Interviewer: A tyrosine on the target, a post-transcriptional regulator from Bacilli, meets two helices of a 94-residue minibinder.

The target reads: MNQSHQYGRFYKQVKPALESKIEEFKIFGYEQVKEKELWDYLTKKKWKKPKEEVQMYEIIADILSAKIGDVMNFTTVEAFKLGDFTLDDEEERKELLK

The starting binder reads: MSRRERERRLERLRELLMLILTGEFPETAREVERNRDDPEVRRRLLRQLREIVALAARLPRRAREIGGEGGPIVREIERYYRRMLREYRAIAAR

Predicted structure:
């Protein structure tokens, strides 16, 4: 569980929102997106410049508004940065982005 | 989708609604009342309260998509949301 981000103090409280969003992604065919991928997208991309006086409802709103395309784009770019992307992963990435 | 999977998804939405109902909504509502004599602060807090209600409105919508009209957990989520909405309207009218 990665809680190093400034908003990590809310993680336990907003976990039901994260779980709800992951279940939503699953019903639309994106089972491979786990809570880690969603949280990584939120903390490293969406909240790259966190607010000092953020309220929990704002965090919940951002979680529930996360779009699968944005999460997938971020996850794919991060995989390329690690340099271990393969042809098989490329085919899976294409399926994820449809 | 299995019945157990559907029920788990609905229970998570109910849990999220209860988090809002027992936390930020009543806390913000109390702050509106504490600041009733400061119009600028009251306006800001009412705006925040409205945003919380708008967030919460998404939960019964999603619940109906998962569980359909008339499911017992769906009806419970709708009932709690309607109560919150009524209270918000009462606070805003003061």
């Amino acid at each position: 569980m990665n809680q190093s981000h400034q908003y990590g103090r809310f993680y336990k409280q907003v976990k039901p929102a994260l779980e709800s969003k992951i279940e939503e992604f699953k019903i639309f065919g994106y089972e491979q997106v786990k809570e880690k991928e969603l949280w990584d997208y939120l903390t490293k991309k969406k909240w790259k410049k966190p607010k000092e006086e953020v309220q929990m409802y704002e965090i919940i709103a951002d979680i529930l508004s996360a779009k699968i395309g944005d999460v997938m784009n971020f996850t794919t770019v991060e995989a390329f940065k690690l340099g271990d992307f393969t042809l098989d992963d490329e085919e899976e990435r294409k399926e994820l982005l449809k | 989708m299995s019945r157990r999977e559907r029920e788990r998804r609905l229970e998570r939405l109910r849990e999220l609604l209860m988090l809002i109902l027992t936390g930020e909504f009543p806390e913000t509502a109390r702050e509106v009342e504490r600041n009733r004599d400061d119009p600028e602060v009251r306006r800001r807090l009412l705006r925040q309260l409205r945003e919380i209600v708008a967030l919460a409105a998404r939960l019964p919508r999603r619940a109906r998509e998962i569980g359909g009209e008339g499911g017992p957990i769906v009806r419970e989520i709708e009932r709690y949301y309607r109560r919150m909405l009524r209270e918000y309207r009462a606070i805003a009218a003061r």

How are edits to the binder judged?

Designer: Each trial is compared with the parent, the best design so far. Every structure and outcome is computed rather than measured.

Interviewer: Is p.Leu13Val/p.Glu24Phe/p.Gln48Leu an upgrade over the starting binder?

Designer: No, it's a large predicted downgrade. In the parent, binder Glu24 hydrogen-bonds to the backbone of target Met56 and Tyr57, Gln48 rests against that tyrosine, and Leu13 grazes target Ser20. The variant cannot be placed reliably. A phenylalanine side chain cannot make those hydrogen bonds, which may contribute.

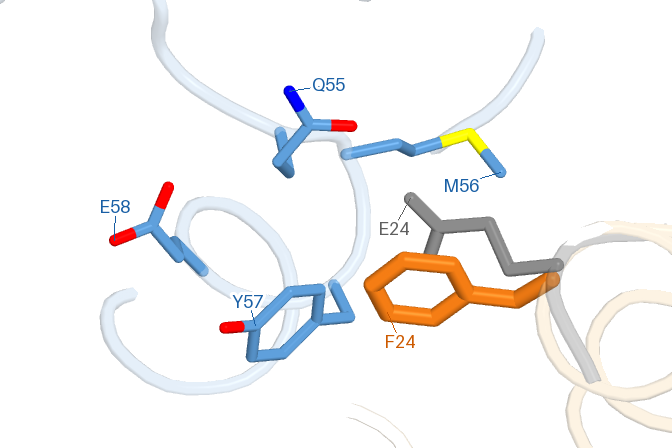
The p.Glu24Phe edit on the parent's pose, old side chain gray and new orange, with target Met56 and Tyr57 in blue. These views use one predicted model apiece and draw its polar contacts as dashes; the text counts only contacts that most of the models share.

Interviewer: Assume p.Arg9Lys/p.Leu19Asp/p.Arg62Leu is introduced. Is binding predicted to drop?

Designer: Yes, it's predicted to drop steeply. The parent's Arg9 lies against target Glu23 and Ile27, Leu19 against target Met56, and Arg62 just reaches target Glu24. No trustworthy complex emerges. Putting a charge beside methionine is a plausible cost, though that edit isn't isolated.

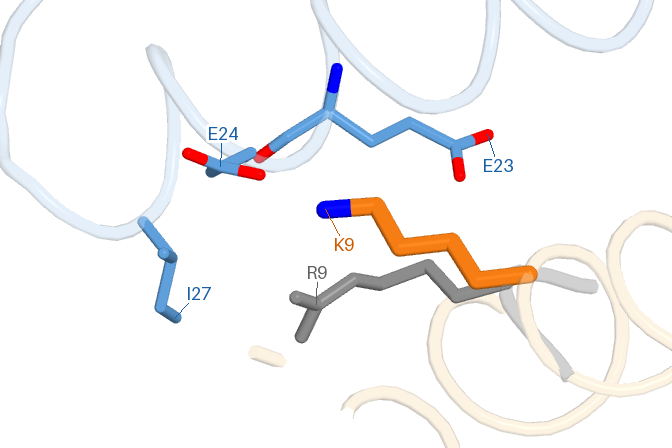
The p.Arg9Lys edit on the parent's pose, with target Glu23, Glu24 and Ile27.

Interviewer: How would you characterise the impact of p.Arg12Asn/p.Leu55Tyr on the bound state?

Designer: The modelled bound state is greatly destabilised, leaving its geometry uncertain. Asparagine cannot keep binder Arg12's salt bridge to target Glu19. On the binder's second helix, Leu55 nestles against target Tyr57, Ile60 and Ala61, where tyrosine may be too bulky.

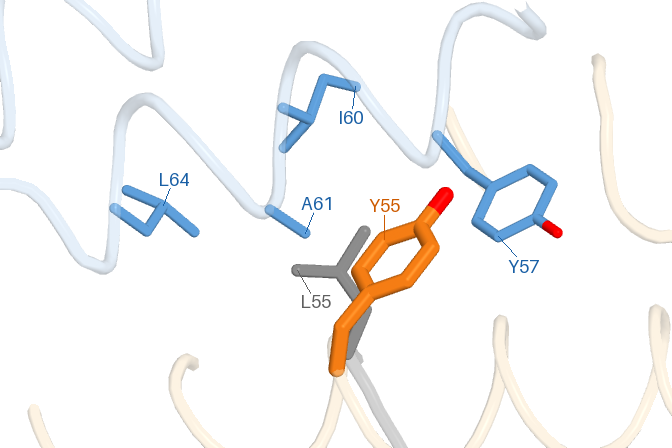
The p.Leu55Tyr edit on the parent's pose, with target Tyr57, Ile60 and Ala61.

Interviewer: Does p.Leu19Met/p.Pro72Asp improve recognition of the target?

Designer: No, predicted recognition is about the same, so the parent stays. Methionine, like leucine, touches target Met56, suggesting that another hydrophobic side chain of similar size can serve. Position 72, in the binder's third helix, has no lasting target contact either way.

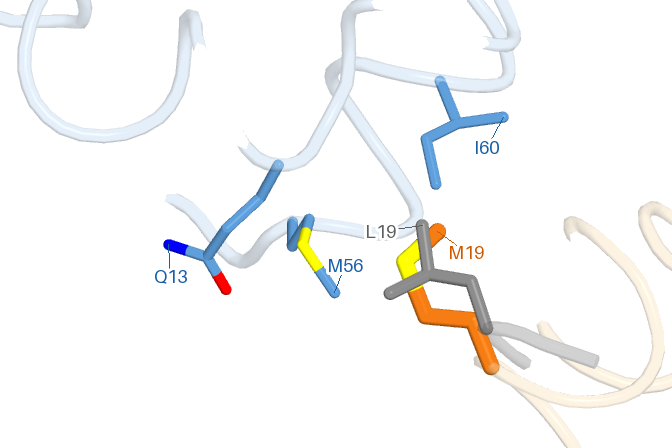
The p.Leu19Met edit with target Gln13, Met56 and Ile60.

Interviewer: Does p.Leu16Glu/p.Leu19Pro/p.Leu55Val weaken or strengthen the binder's grip?

Designer: It weakens the predicted grip severely, and no dependable arrangement remains. These leucines cover a hydrophobic patch, with binder Leu16 meeting target Ala17, Ile60 and Leu64. Glutamate brings charge there, proline can distort the first helix, and valine shortens the reach toward target Tyr57. Any could contribute.

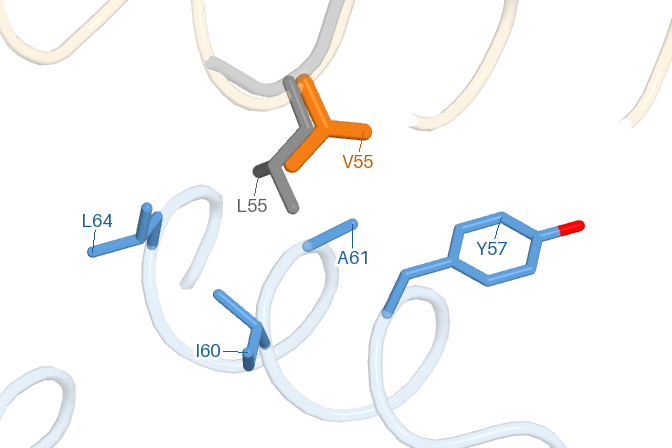
The p.Leu55Val edit on the parent's pose, with target Tyr57, Ile60 and Ala61.

Interviewer: Does the p.Glu24Asp/p.Ile52Val variant gain or lose affinity compared with the parent?

Designer: It gains a great deal of predicted affinity and becomes the parent. Binder Asp24 still touches target Met56 and Tyr57, keeping the backbone hydrogen bond only to Tyr57, and Val52 stays against that tyrosine. Binder Arg12 loses its salt bridge to target Glu23. Both new side chains are shorter and may seat the tyrosine better, but the contacts don't explain the gain or say which edit earns it.

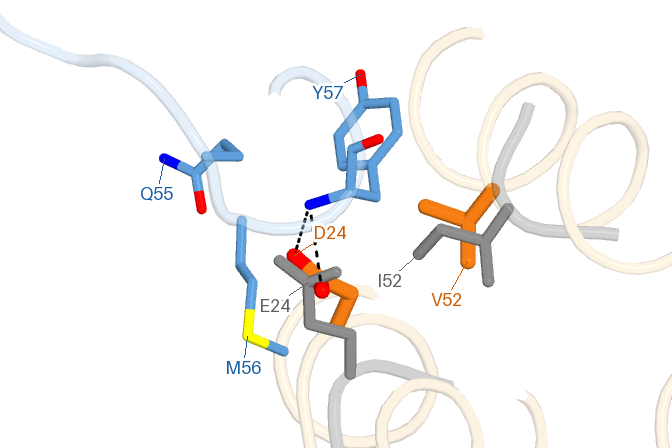
The p.Glu24Asp/p.Ile52Val edits with target Gln55, Met56 and Tyr57.

Interviewer: Is p.Arg12Lys/p.Arg58Glu an upgrade over this parent?

Designer: No, it's a predicted sideways move and isn't kept. Binder Lys12 touches target Glu19 without arginine's salt bridge, and Glu58 gives up the hydrogen bond to target Ser65. Neither polar link appears essential here.

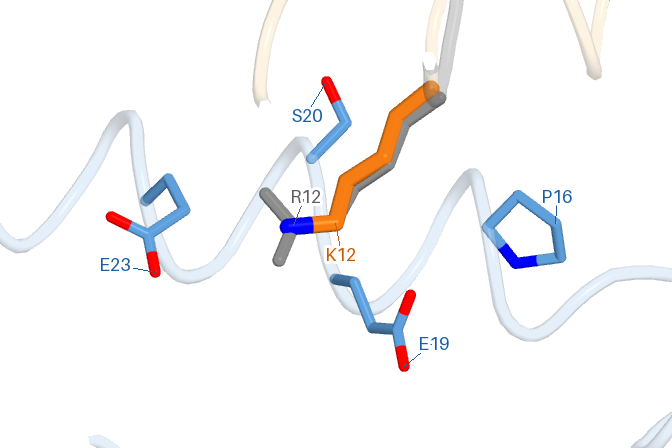
The p.Arg12Lys edit with target Glu19, Ser20 and Glu23.

Interviewer: Suppose p.Glu51Trp/p.Arg62Lys is introduced. Is binding predicted to drop?

Designer: Yes, it's predicted to fall sharply, with no convincing placement of the binder. Its Glu51 normally leans on target Tyr57 and hydrogen-bonds to it, and tryptophan may crowd that spot. Lysine preserves the positive charge near target Glu24, so it seems the milder edit.

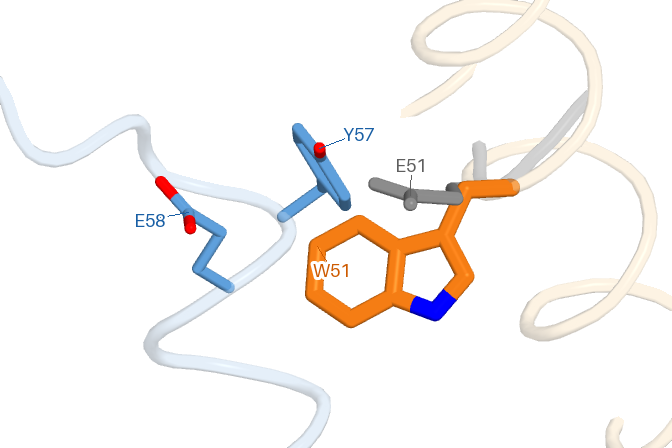
The p.Glu51Trp edit on the parent's pose, with target Tyr57 and Glu58.

Interviewer: What does p.Leu13Ile/p.Arg62Glu do to the bound state?

Designer: The computed bound state is destabilised. Binder Ile13 loses leucine's light touch on target Ser20, and Glu62 puts a negative charge close to target Glu24. Repulsion is a reasonable explanation. Binder Arg58 gains contact with target Leu64, including a backbone hydrogen bond, but that apparently doesn't compensate.

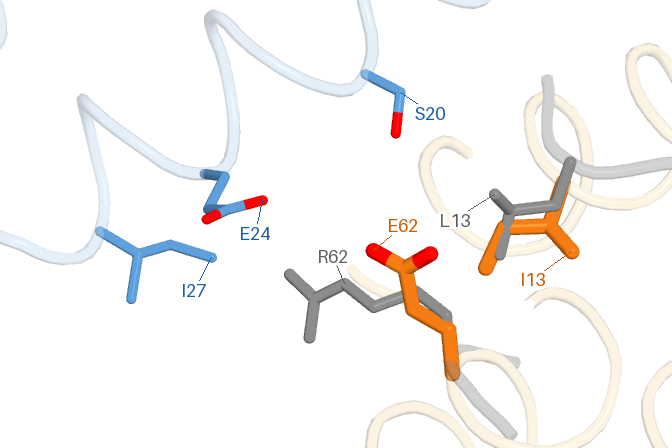
The p.Leu13Ile/p.Arg62Glu edits with target Ser20, Glu24 and Ile27.

Interviewer: Does p.Leu16Trp/p.Leu55Asn confer better recognition?

Designer: No, predicted recognition worsens greatly, and the new contacts are uncertain. In this parent, binder Leu16 sits against target Pro16 and Ala17, where tryptophan may not fit. Asparagine replaces Leu55 with a polar group facing the largely nonpolar surface of target Tyr57, Ile60 and Ala61.

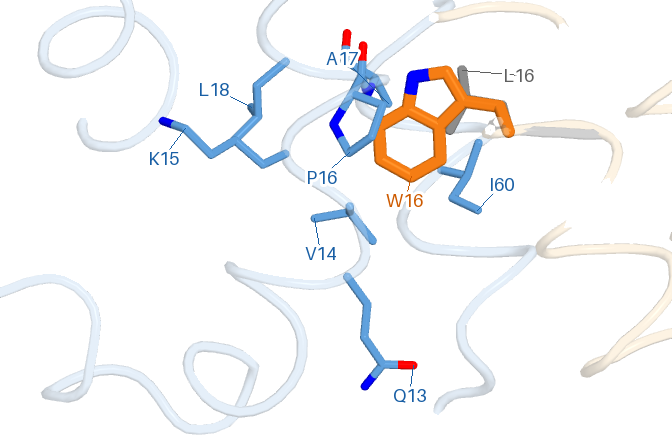
The p.Leu16Trp edit on the parent's pose, with target Pro16, Ala17 and Ile60.

Interviewer: Is the grip stronger or weaker with p.Glu51Asp/p.Arg58Leu/p.Leu59Arg?

Designer: Far weaker in the prediction, which settles on no reliable complex. Aspartate may be too short to keep binder Glu51's hydrogen bond to target Tyr57. Leucine cannot reproduce Arg58's bond to target Ser65, and arginine adds charge where Leu59 brushes target Leu64. Their effects can't be separated.

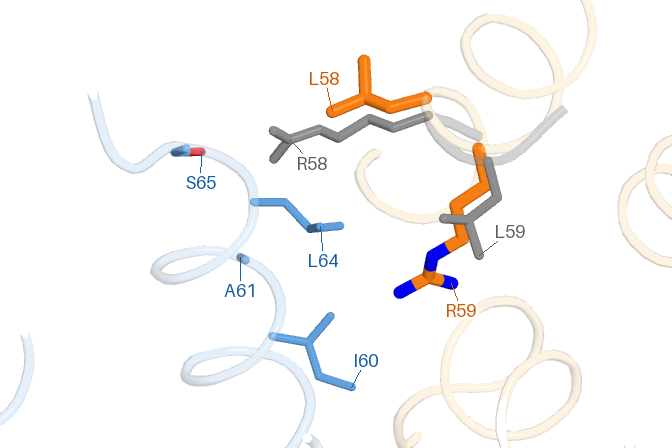
The p.Arg58Leu/p.Leu59Arg edits on the parent's pose, with target Leu64 and Ser65.

Interviewer: Explain whether p.Arg12Pro/p.Leu13Ala gains or loses affinity.

Designer: It loses predicted affinity. Binder Pro12 touches target Glu19 and Ser20 but lacks arginine's salt bridge, and Ala13 has no stable contact. Elsewhere, binder Glu15 approaches the like-charged target Glu19, and Glu51 no longer presses against target Tyr57. Binder Arg9 gains a salt bridge to target Glu23 and Leu16 reaches target Leu64, so the interface seems to shift, perhaps because proline strains the helix.

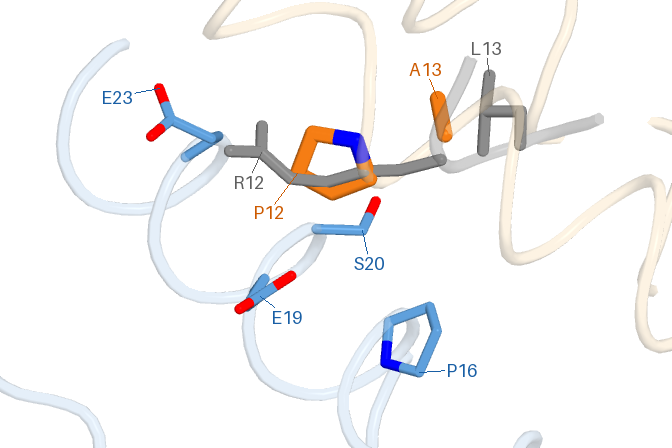
The p.Arg12Pro/p.Leu13Ala edits with target Glu19, Ser20 and Glu23.

Interviewer: Would p.Leu19Gln/p.Arg58Val be an upgrade?

Designer: No, it's a major predicted downgrade, without a well-defined fit. Glutamine makes the binder's contact with target Met56 polar, and valine cannot hydrogen-bond to target Ser65. Since losing that bond is tolerated with Glu58, I suspect the lost leucine, or valine's poor suitability for helices.

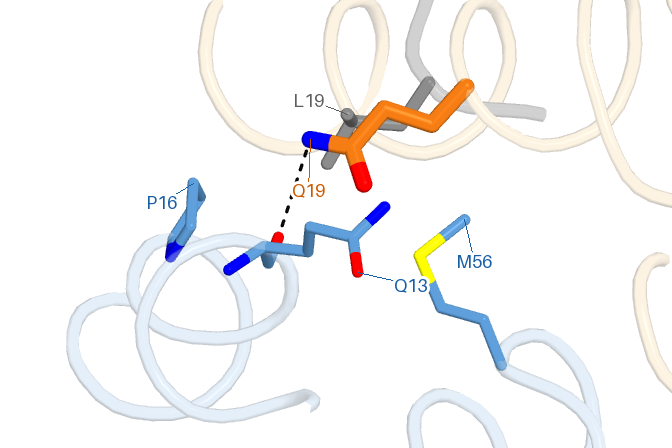
The p.Leu19Gln edit with target Gln13, Pro16 and Met56.

Interviewer: With p.Leu13Val/p.Arg62Ala in place, is binding expected to drop?

Designer: Yes, it's expected to drop heavily, and the binder's position becomes unclear. The parent's Leu13 and Arg62 only skim target Ser20 and Glu24, respectively, so the contacts don't explain a loss this large. Reduced helix stability or lost charge attraction might matter.

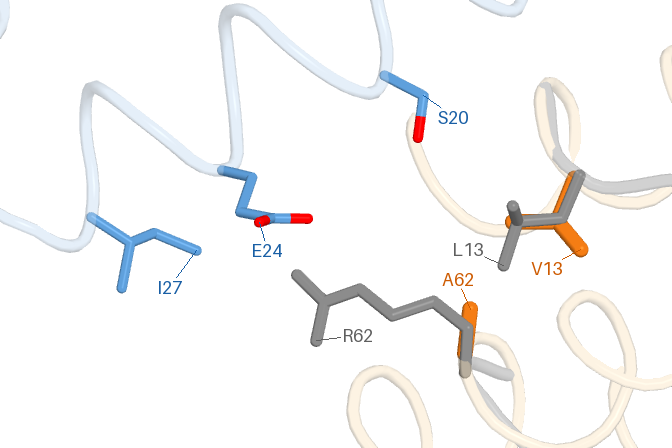
The p.Leu13Val/p.Arg62Ala edits on the parent's pose, with target Ser20, Glu24 and Ile27.

Interviewer: How does p.Leu16Phe/p.Arg58His affect the bound state?

Designer: The modelled bound state is strongly destabilised, with no contacts worth trusting. Phenylalanine puts a rigid ring where binder Leu16 meets target Pro16 and Ala17, and histidine may fall short of Arg58's partner, target Ser65. As with tryptophan, crowding at binder position 16 is plausible.

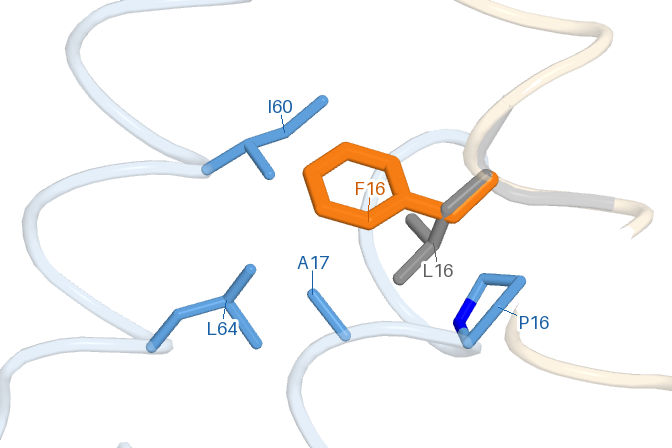
The p.Leu16Phe edit on the parent's pose, with target Pro16, Ala17, Ile60 and Leu64.

Interviewer: Does p.Met1Pro/p.Pro60Lys improve recognition?

Designer: Yes, predicted recognition improves, and this becomes the parent. Binder Met1 only brushes target Ile27, while Pro1 has no persistent contact, nor does binder position 60 before or after. The contacts offer no explanation. Removing a proline might steady the second helix, but that edit isn't tested alone.

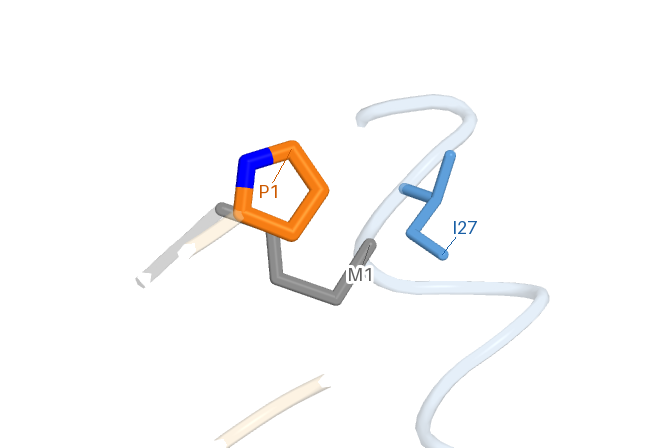
The p.Met1Pro edit with target Ile27.

Interviewer: Does p.Glu15Thr/p.Leu16Phe tighten or loosen the grip?

Designer: It loosens the predicted grip drastically, leaving the complex unresolved. The parent's Glu15 lies against target Pro16, and its Leu16 against target Pro16, Ala17 and Ile60. Phenylalanine fares badly again with a different companion edit, supporting the crowding idea, although threonine may also weaken the helix.

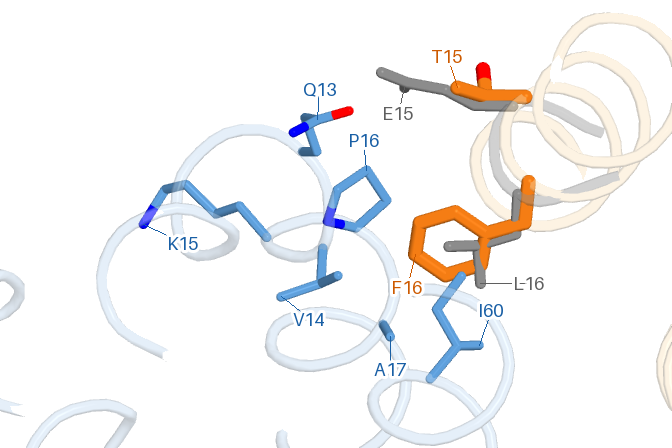
The p.Glu15Thr/p.Leu16Phe edits on the parent's pose, with target Pro16, Ala17 and Ile60.

Interviewer: Does p.Glu15Tyr/p.Asp24Trp gain or lose affinity relative to the parent?

Designer: It loses a great deal of predicted affinity. Binder Tyr15 retains contact with target Pro16. Trp24 touches target Tyr57 and hydrogen-bonds to target Gln55, but gives up aspartate's contact with target Met56 and its bond to the tyrosine's backbone. Binder Glu51 also ends up near the like-charged target Glu58. A small hydrogen-bond acceptor seems to suit binder position 24 better.

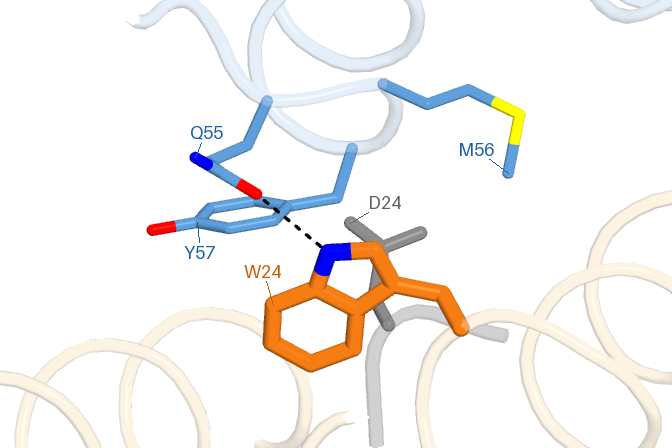
The p.Asp24Trp edit with target Gln55, Met56 and Tyr57.

Interviewer: Is p.Leu17Ala/p.Arg62Lys/p.Leu85Asp an upgrade over the parent?

Designer: Yes, it's a predicted upgrade, and the edits are kept. Binder Arg62 already forms a salt bridge with target Glu24 in this parent, and lysine preserves it. Binder positions 17 and 85 have no sustained target contact in either form, so the contacts leave the gain unexplained. Lysine's acceptability here does point toward tryptophan as the problem in p.Glu51Trp/p.Arg62Lys.

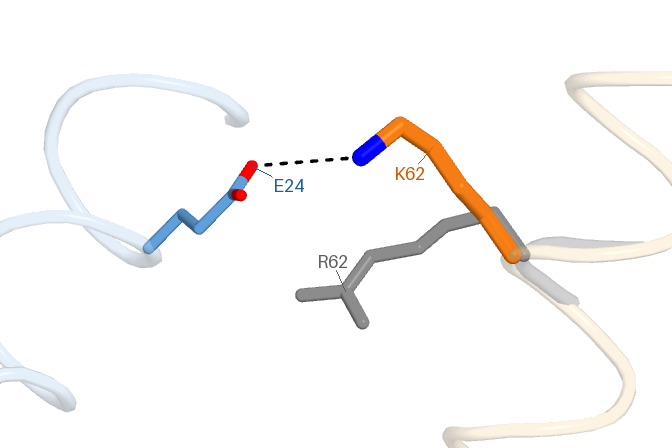
The p.Arg62Lys edit with target Glu24.

Interviewer: Which design is best overall?

Designer: That last one, carrying p.Met1Pro/p.Leu17Ala/p.Glu24Asp/p.Ile52Val/p.Pro60Lys/p.Arg62Lys/p.Leu85Asp. Its predicted binding is far better than the starting binder's, and its interface is modelled with confidence.

It reads: PSRRERERRLERLRELAMLILTGDFPETAREVERNRDDPEVRRRLLRQLREVVALAARLKRKAREIGGEGGPIVREIERYYRRMDREYRAIAAR

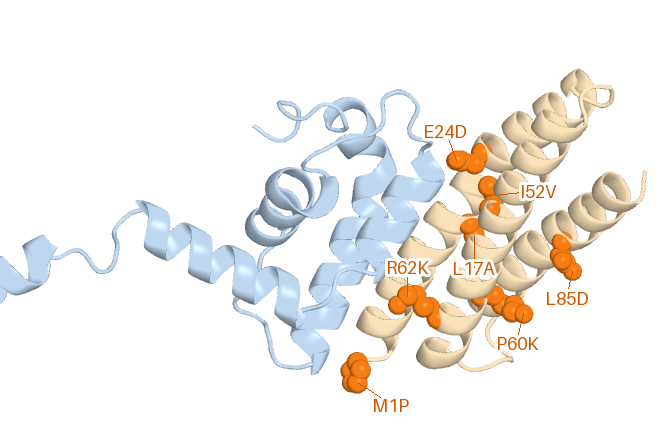
The final complex, target pale blue and binder pale orange, with side chains that differ from the start as orange spheres.

Interviewer: What does this target want from a binder?

Designer: The predictions favor a close fit around target Tyr57. Binder Asp24 accepts a hydrogen bond from its backbone, Glu51 also hydrogen-bonds to it, and Gln48, Val52 and Leu55 lie against it. Alongside, they favor medium-sized hydrophobic side chains: binder Leu55 over target Ile60 and Ala61, Leu16 against target Pro16, Ala17 and Ile60, and leucine or methionine at binder position 19 beside target Met56.

Along the target's acidic stretch, they favor positive partners, with binder Lys62 pairing with target Glu24, Arg12 with target Glu19, and Arg9 resting on target Glu23 and Ile27. The Arg12 salt bridge and binder Arg58's hydrogen bond to target Ser65 look negotiable.

They disfavor designs with aromatic rings at binder positions 16, 24, 51 or 55, polar replacements for the central leucines, new prolines in the first helix, or negative charge facing target Glu24. Because the edits come in groups, these preferences are inferences, and some predicted gains involve positions that have no direct hold on the target.